Shaping a helical minibinder against a Monoglobus transcriptional regulator

A tyrosine stands midway along the binding site, between a helical stretch rich in isoleucine and another rich in methionine and leucine. It belongs to the target, a helix-turn-helix transcriptional regulator from Monoglobus pectinilyticus, and the sequence used may be just one domain of that protein. Every structure and binding effect described here is computed, and none is measured.

Target sequence: MKGLCLVMFDYETFRINLKLSRKKLKITQEDIANSIDVSVKTISRIENSEIEPNLPTVIGILNYLNCSVEQFMTKTDDYERKTIINKINDYIDQLSEDEKNMLMKMLQEYNKGVD

Starting binder, 90 residues: DDDDDEKEIIEELKSILKQAKDLYKTAQKNPDSLEENMLILANLFSKLIIIWFDYASKNKVSPEIIKLFEAAMKEAIAVVRLFAKIEKSQ

That tyrosine is Tyr91. The binder lays its second and third helices along the site, from target Glu80 and Arg81 at one end to Met106 and Tyr110 at the other. All mutations are in the binder. Each variant is built on and compared with the working design, the best so far, which is initially the starting sequence.

Variant 1 combines p.Met38Gln and p.Phe83Leu, and predicted binding is essentially unchanged. In helix 2, Met38 lies against target Met102, Lys105 and Met106, whereas glutamine keeps only Met106. In helix 3, leucine takes over the phenylalanine's contact with Met102. This methionine patch seems to accept some trimming, but neither mutation is kept.

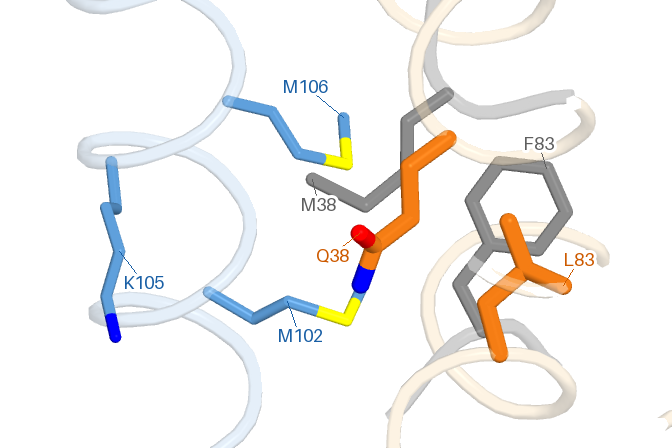
Close-up of p.Met38Gln and p.Phe83Leu near Met102, Lys105 and Met106, with old side chains gray, new ones orange and target residues blue. Throughout, dashed lines are the polar contacts of just the one model drawn; the text follows the consensus of the predictions, so the two can differ.

With p.Val61Thr and p.Glu70Lys, variant 2 is predicted to bind worse. Loop residue Val61 only grazes the target, but Glu70 in helix 3 rests on target Ile84, forms a salt bridge with Lys87 and hydrogen-bonds to Tyr91. The variant cannot be placed reliably, so its contacts are unknown. A lysine facing Lys87 would turn attraction into repulsion, which makes it the likelier culprit. The pair is dropped.

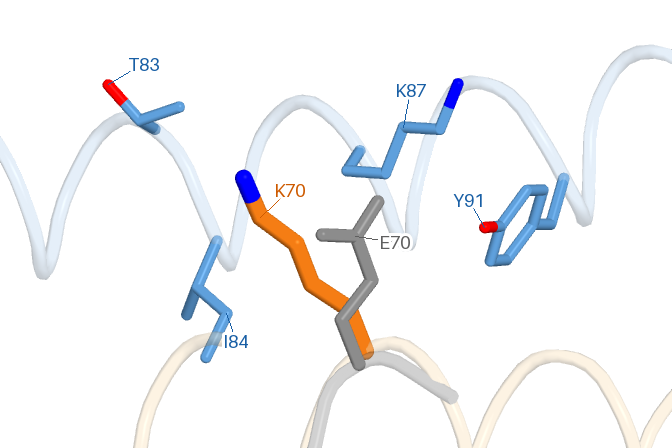
The p.Glu70Lys site with target Thr83, Ile84, Lys87 and Tyr91.

Variant 3 carries p.Leu41Pro and p.Glu70Ala, and predicted affinity decreases. Leu41 ordinarily covers target Met106, and proline there would probably distort helix 2. Alanine at 70 has no carboxylate to offer Lys87 or Tyr91. Either could explain why no convincing complex emerges, and the starting design stays.

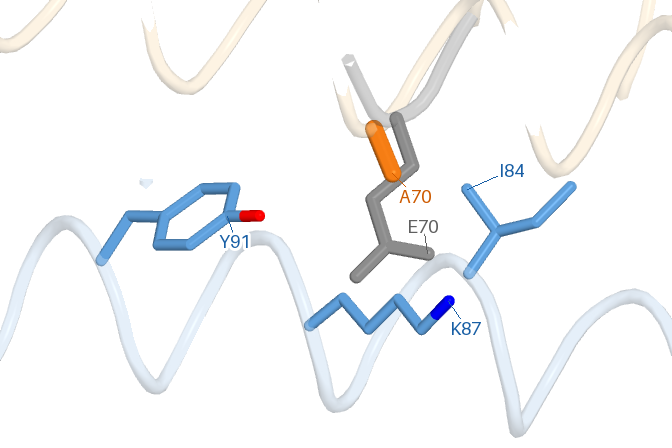
The p.Glu70Ala site with target Ile84, Lys87 and Tyr91.

Variant 4, p.Asn43Gly with p.Ala84Tyr, is a better predicted binder. Ala84 in helix 3 touches only target Glu99, while tyrosine spreads across Asp98, Glu99 and Met102 and hydrogen-bonds to Asp98. A ring tipped with a hydroxyl suits this partly greasy, partly acidic surface. Asn43 in helix 2 has no steady contact, and glycine merely brushes Tyr110. The pose also shifts, bringing binder Trp52 off Arg81 and onto Ile88. Tyrosine is the more obvious contributor, though it is not tested alone. This becomes the working design.

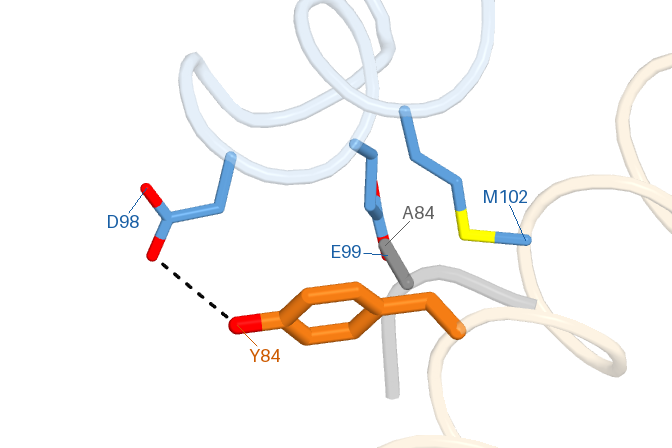
The p.Ala84Tyr site with target Asp98, Glu99 and Met102.

Variant 5 brings p.Met38Tyr, p.Leu39His and p.Ala56Val to helix 2, and predicted binding is reduced. In the working design, Met38 meets target Met102 and Met106, Leu39 leans on Tyr110, and the backbone of Ala56 hydrogen-bonds to Arg81. No trustworthy pose shows what replaces these. A rigid ring, a more polar side chain and a branched one could each disturb the fit, and all are discarded.

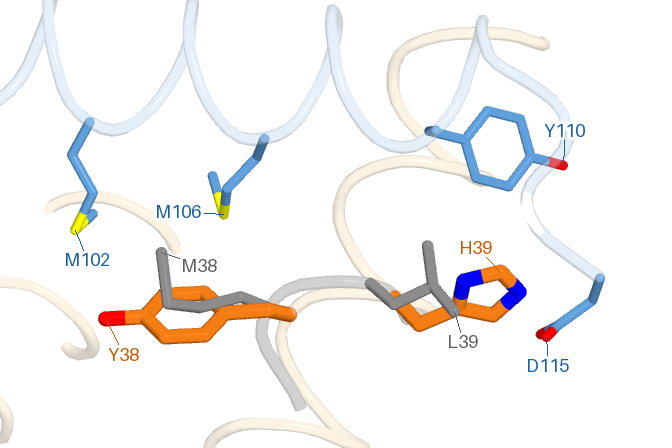
The p.Met38Tyr and p.Leu39His sites with target Met102, Met106, Tyr110 and Asp115.

The pairing of p.Ile66Ser and p.Tyr84Glu in variant 6 is predicted to be damaging. Ile66 in helix 3 has no stable target contact at this stage. Glutamate at 84 removes the ring and would put negative charge beside target Asp98 and Glu99. That repulsion is a plausible cause, although the complex is too uncertain to confirm it. Both mutations are set aside.

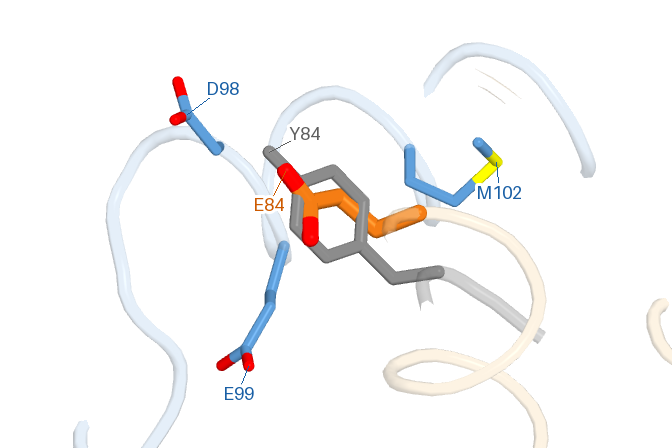
The p.Tyr84Glu site with target Asp98, Glu99 and Met102.

For variant 7, with p.Gly43Ser and p.Ile77Leu, predicted affinity falls. Serine settles against target Tyr110. In helix 3, leucine keeps the isoleucine's contact with Tyr91 but exchanges Leu95 for Ile92. The binder shifts, and its Trp52 leaves Ile88 while its Met73 moves from Tyr91 to Ile88. With contacts both gained and lost, the cause is unclear, though side-chain shape at 77 may matter. The working design is retained.

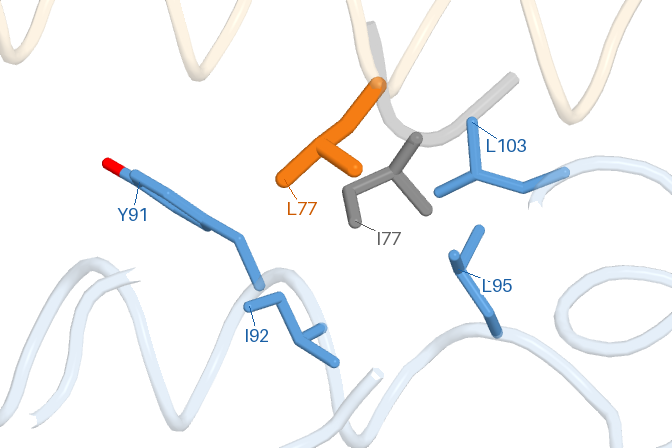
The p.Ile77Leu site with target Tyr91, Ile92, Leu95 and Leu103.

Variant 8 has p.Ile77Val and p.Phe83His and is a poorer predicted binder. Valine offers less side chain to fill the space between target Tyr91 and Leu95, and histidine is a more polar partner for Met102 than phenylalanine. Both could weaken hydrophobic packing, but the modelled arrangement is too doubtful to show it. Neither goes forward.

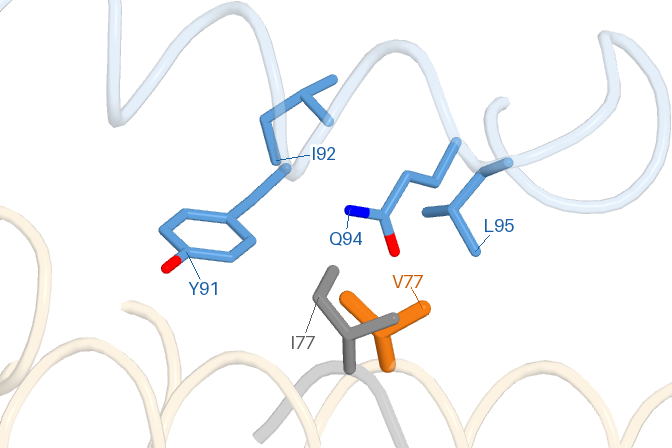
The p.Ile77Val site with target Tyr91, Ile92, Gln94 and Leu95.

In variant 9, p.Asn59His and p.Glu70Arg together sharply reduce predicted binding. Loop residue Asn59 hydrogen-bonds to target Arg81 in the working design, and histidine may not reproduce that bond. Arginine at 70 would again set positive charge against Lys87. The binder finds no dependable position, and the variant is rejected.

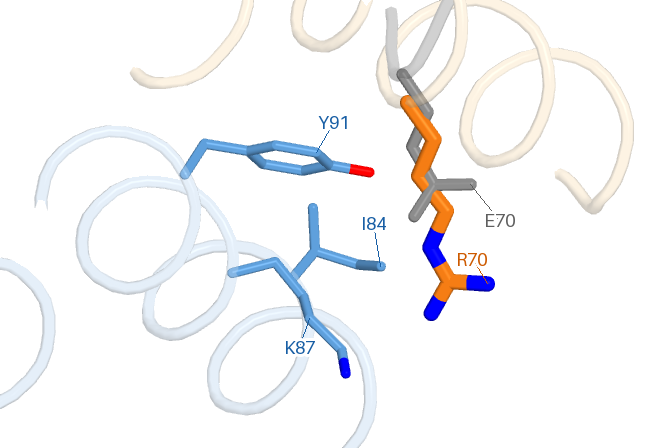
The p.Glu70Arg site with target Ile84, Lys87 and Tyr91.

Variant 10 introduces p.Lys74Gln and p.Val80Ile in helix 3, and predicted binding is improved. Lys74 hardly reaches target Tyr91, whereas glutamine lies against it and hydrogen-bonds to Gln94. Isoleucine keeps the valine's contact with Leu95 and extends to Leu103. Nearby, binder Phe45 gains Leu107, although the backbone bond from Ala56 to Arg81 is lost. A neutral amide at the polar rim and an extra carbon among the leucines both make chemical sense, and their shares cannot be separated. Both enter the working design.

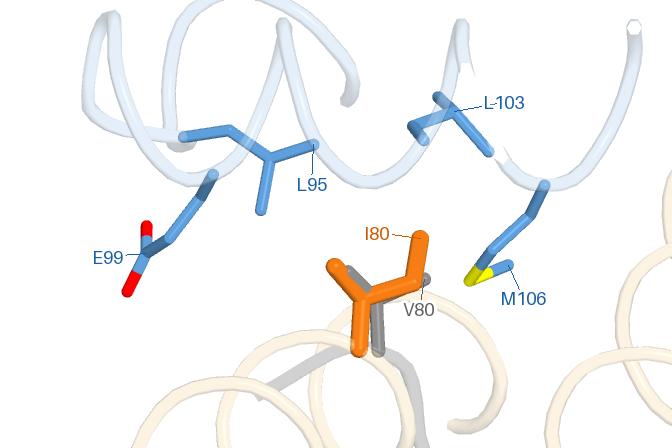
The p.Val80Ile site with target Leu95, Glu99, Leu103 and Met106.

Variant 11, carrying p.Ala42Ile and p.Arg81His, is predicted to bind far worse. Ala42 in helix 2 nestles among target Met106, Leu107 and Tyr110, where isoleucine may simply be too big. Binder Arg81 in helix 3 hydrogen-bonds to the backbone of target Gln94, a reach that histidine may not manage. Without a credible pose these remain inferences, and the pair is not adopted.

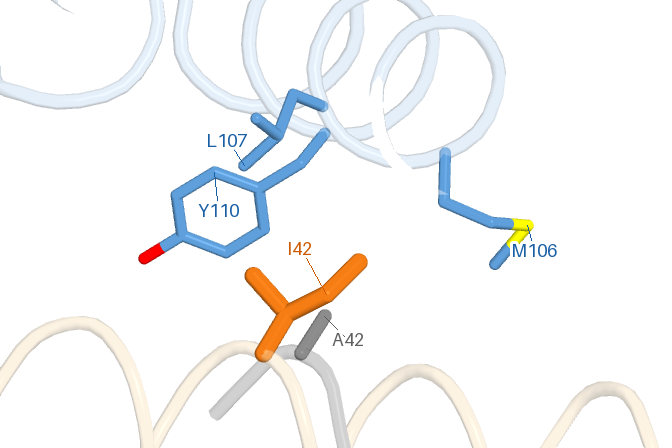
The p.Ala42Ile site with target Met106, Leu107 and Tyr110.

The combination of p.Phe53Leu, p.Ile66Met and p.Phe83Leu in variant 12 is predicted to be tolerated, with no clear gain. Leucine at 53 in helix 2 preserves contacts with target Phe9 and Ile88. At 66, isoleucine now touches Lys87, and methionine turns to Ile84 instead. Leucine at 83 all but loses the phenylalanine's hold on Met102 and Met106. Gains and losses may cancel, and the working design stands.

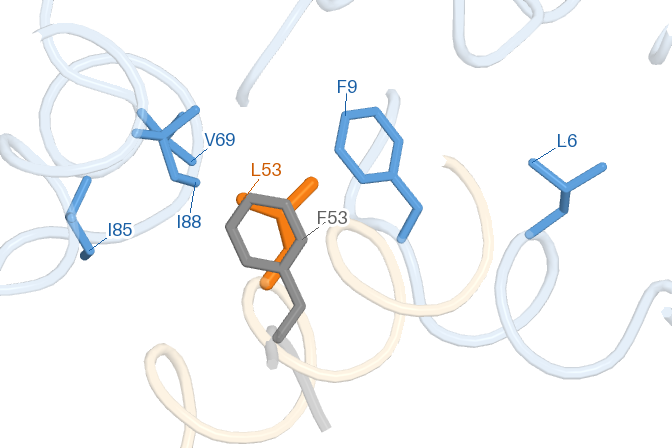
The p.Phe53Leu site with target Leu6, Phe9, Val69, Ile85 and Ile88.

Variant 13 pairs p.Phe53Leu with p.Ala71Lys, leaving predicted affinity about the same. Leucine holds target Ile88 but this time loses Phe9, and position 71 in helix 3 makes no lasting target contact with either side chain. An aromatic ring at 53 therefore looks dispensable. The variant is not carried forward.

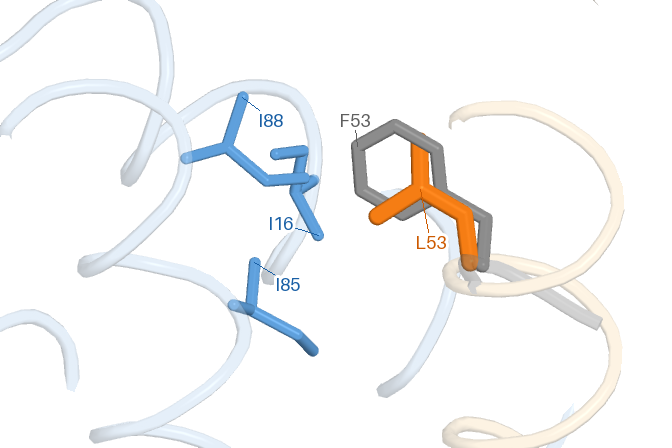
The p.Phe53Leu site with target Ile16, Ile85 and Ile88, the earlier binder superposed on the new pose.

With p.Ser46Ala and p.Glu87Gly, variant 14 shows reduced predicted binding. Ser46 in helix 2 sits against target Leu4, while alanine only skims Leu4 and Leu55. Glu87 in helix 3 rests on Met102, a contact that glycine loses. Glycine also tends to loosen helices, so the cost may reflect both lost packing and a frayed helix end. Serine and glutamate remain.

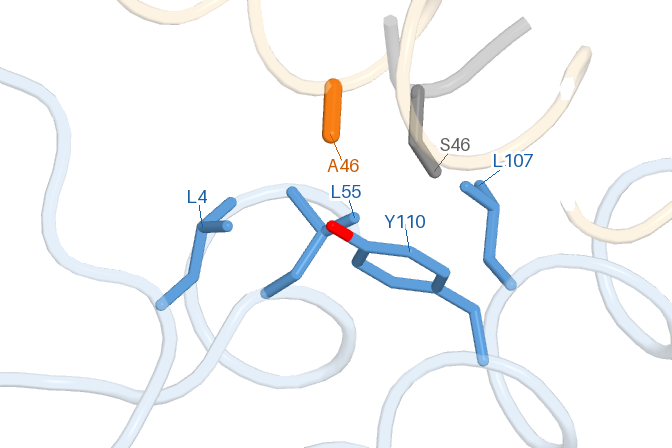
The p.Ser46Ala site with target Leu4, Leu55, Leu107 and Tyr110.

Variant 15 contains p.Tyr55Trp and p.Glu70Trp, and predicted affinity decreases steeply. Tyr55 in helix 2 contacts target Ile84, where a larger ring could be awkward. Tryptophan at 70 adds bulk beside Tyr91 and cannot form the salt bridge to Lys87. The placement is unreliable, but losing the carboxylate is a feature shared with the earlier mutations at 70. Neither tryptophan is kept.

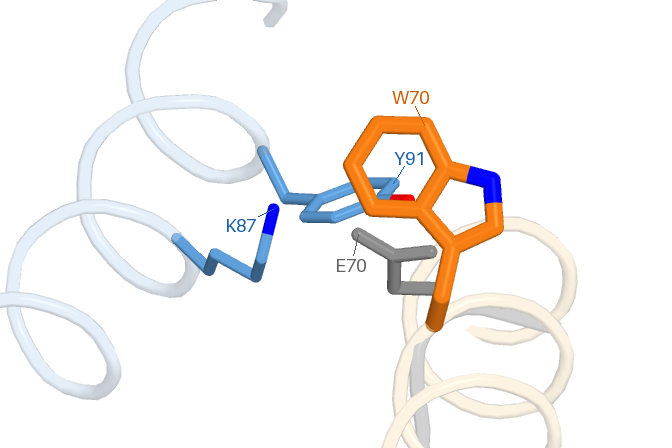
The p.Glu70Trp site with target Lys87 and Tyr91, the variant superposed on the earlier design's pose.

Together, p.Asp3Glu, p.Met38Gln and p.Trp52Met in variant 16 are predicted to be advantageous. Position 3 in helix 1 makes no steady target contact before or after, and glutamine at 38 keeps Met106 while giving up Met102. In helix 2, Trp52 contacts target Ile84 and Ile88 and hydrogen-bonds to the Ile84 backbone, whereas methionine retains only the packing on Ile84. Around it, binder Phe69 gains Ile84, Ala56 moves from Ile84 to Glu80, and the Val61 backbone hydrogen-bonds to Glu80. The slimmer side chain may let its neighbors settle, although no variant isolates it. All three join the working design.

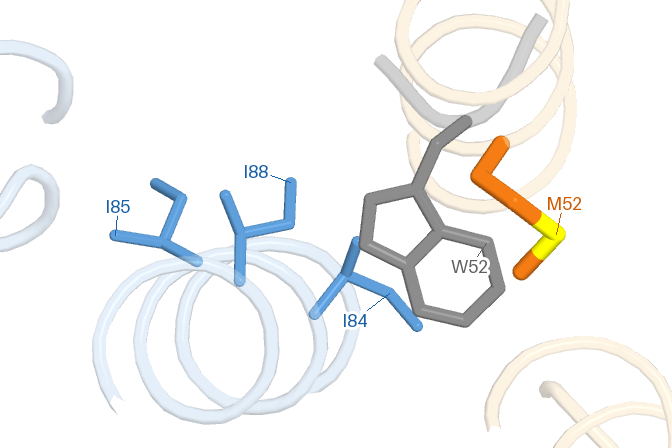
The p.Trp52Met site with target Ile84, Ile85 and Ile88.

Variant 17, p.Ala56Ile with p.Glu70Ala, is a much poorer predicted binder. Ala56 lies close against target Glu80 and Arg81, and a branched side chain may crowd them, as valine may have done earlier. Alanine at 70 again removes the partner for Lys87. No well-defined complex results, and both are discarded.

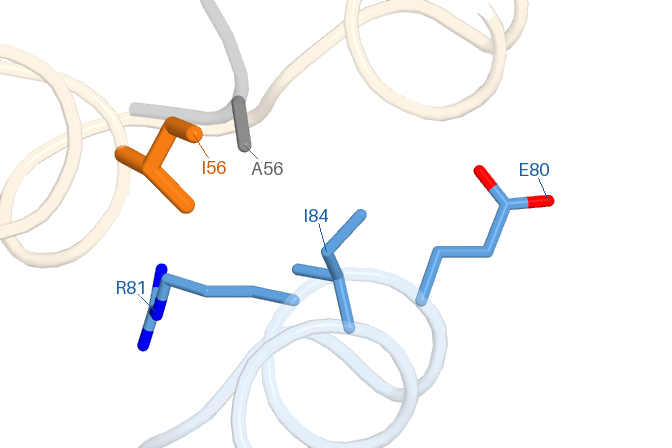
The p.Ala56Ile site with target Glu80, Arg81 and Ile84.

Variant 18 combines p.Phe53Leu and p.Ile66Met, and predicted affinity increases. Leucine meets the same target residues as phenylalanine, namely Ile84, Ile85 and Ile88. Flexible methionine keeps Lys87 and adds Ile84, and binder Glu70 recovers its hydrogen bond to Tyr91. Variant 12 included this pair without predicted benefit, but it also carried p.Phe83Leu and lacked the mutations of variant 16, so either difference could matter. The pair is kept.

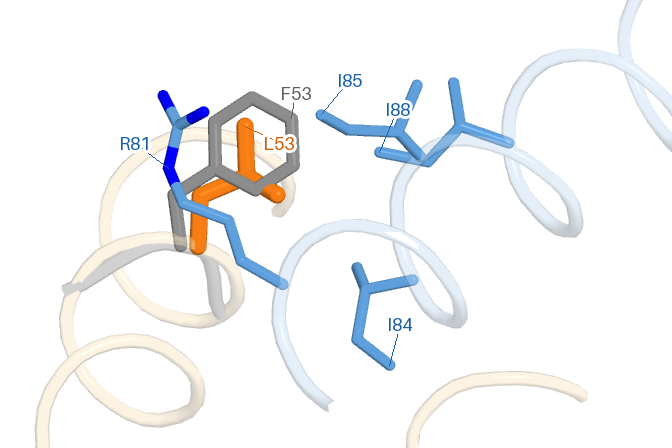
The p.Phe53Leu site with target Arg81, Ile84, Ile85 and Ile88, the earlier binder superposed on the new pose.

Variant 18 is the best design overall, with a confidently modelled interface and far better predicted binding than the start. It carries p.Asp3Glu, p.Met38Gln, p.Asn43Gly, p.Trp52Met, p.Phe53Leu, p.Ile66Met, p.Lys74Gln, p.Val80Ile and p.Ala84Tyr.

Final binder: DDEDDEKEIIEELKSILKQAKDLYKTAQKNPDSLEENQLILAGLFSKLIIIMLDYASKNKVSPEIMKLFEAAMQEAIAVIRLFYKIEKSQ

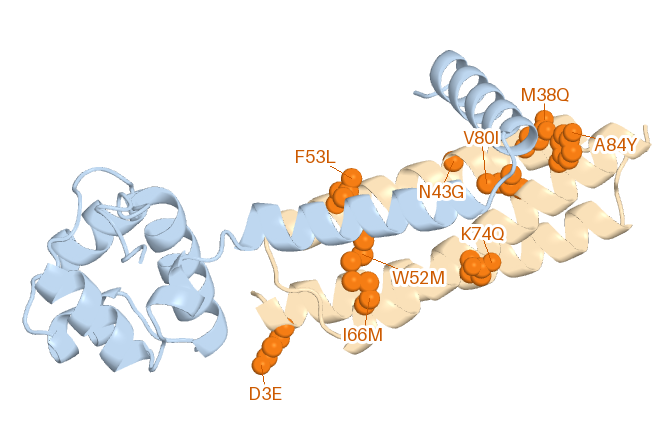
The whole final complex, with the target pale blue, the binder pale orange and side chains that differ from the start as orange spheres.

For this target, the predictions favor a continuous hydrophobic face with polar partners along its rim. Binder Ile49, Met52, Leu53, Met66, Phe69 and Met73 cover the target's isoleucines at 84, 85 and 88. Binder Phe45, Ile77 and Ile80 supply nonpolar packing around Leu95, Leu103 and Leu107, and Phe83 covers Met102 and Met106. At the rim, the favored binder residues are glutamate at 70 for Lys87 and Tyr91, glutamine at 74 against Tyr91, arginine at 81 for the Gln94 backbone, and tyrosine at 84 for Asp98.

Because mutations always come in groups, the warnings are inferences. The most consistent is to keep Glu70, since every variant replacing it is predicted to bind worse. The predictions also favor small side chains at binder positions 42 and 56 and isoleucine at 77, and they argue against negative charge at 84, proline at 41 and glycine at 87.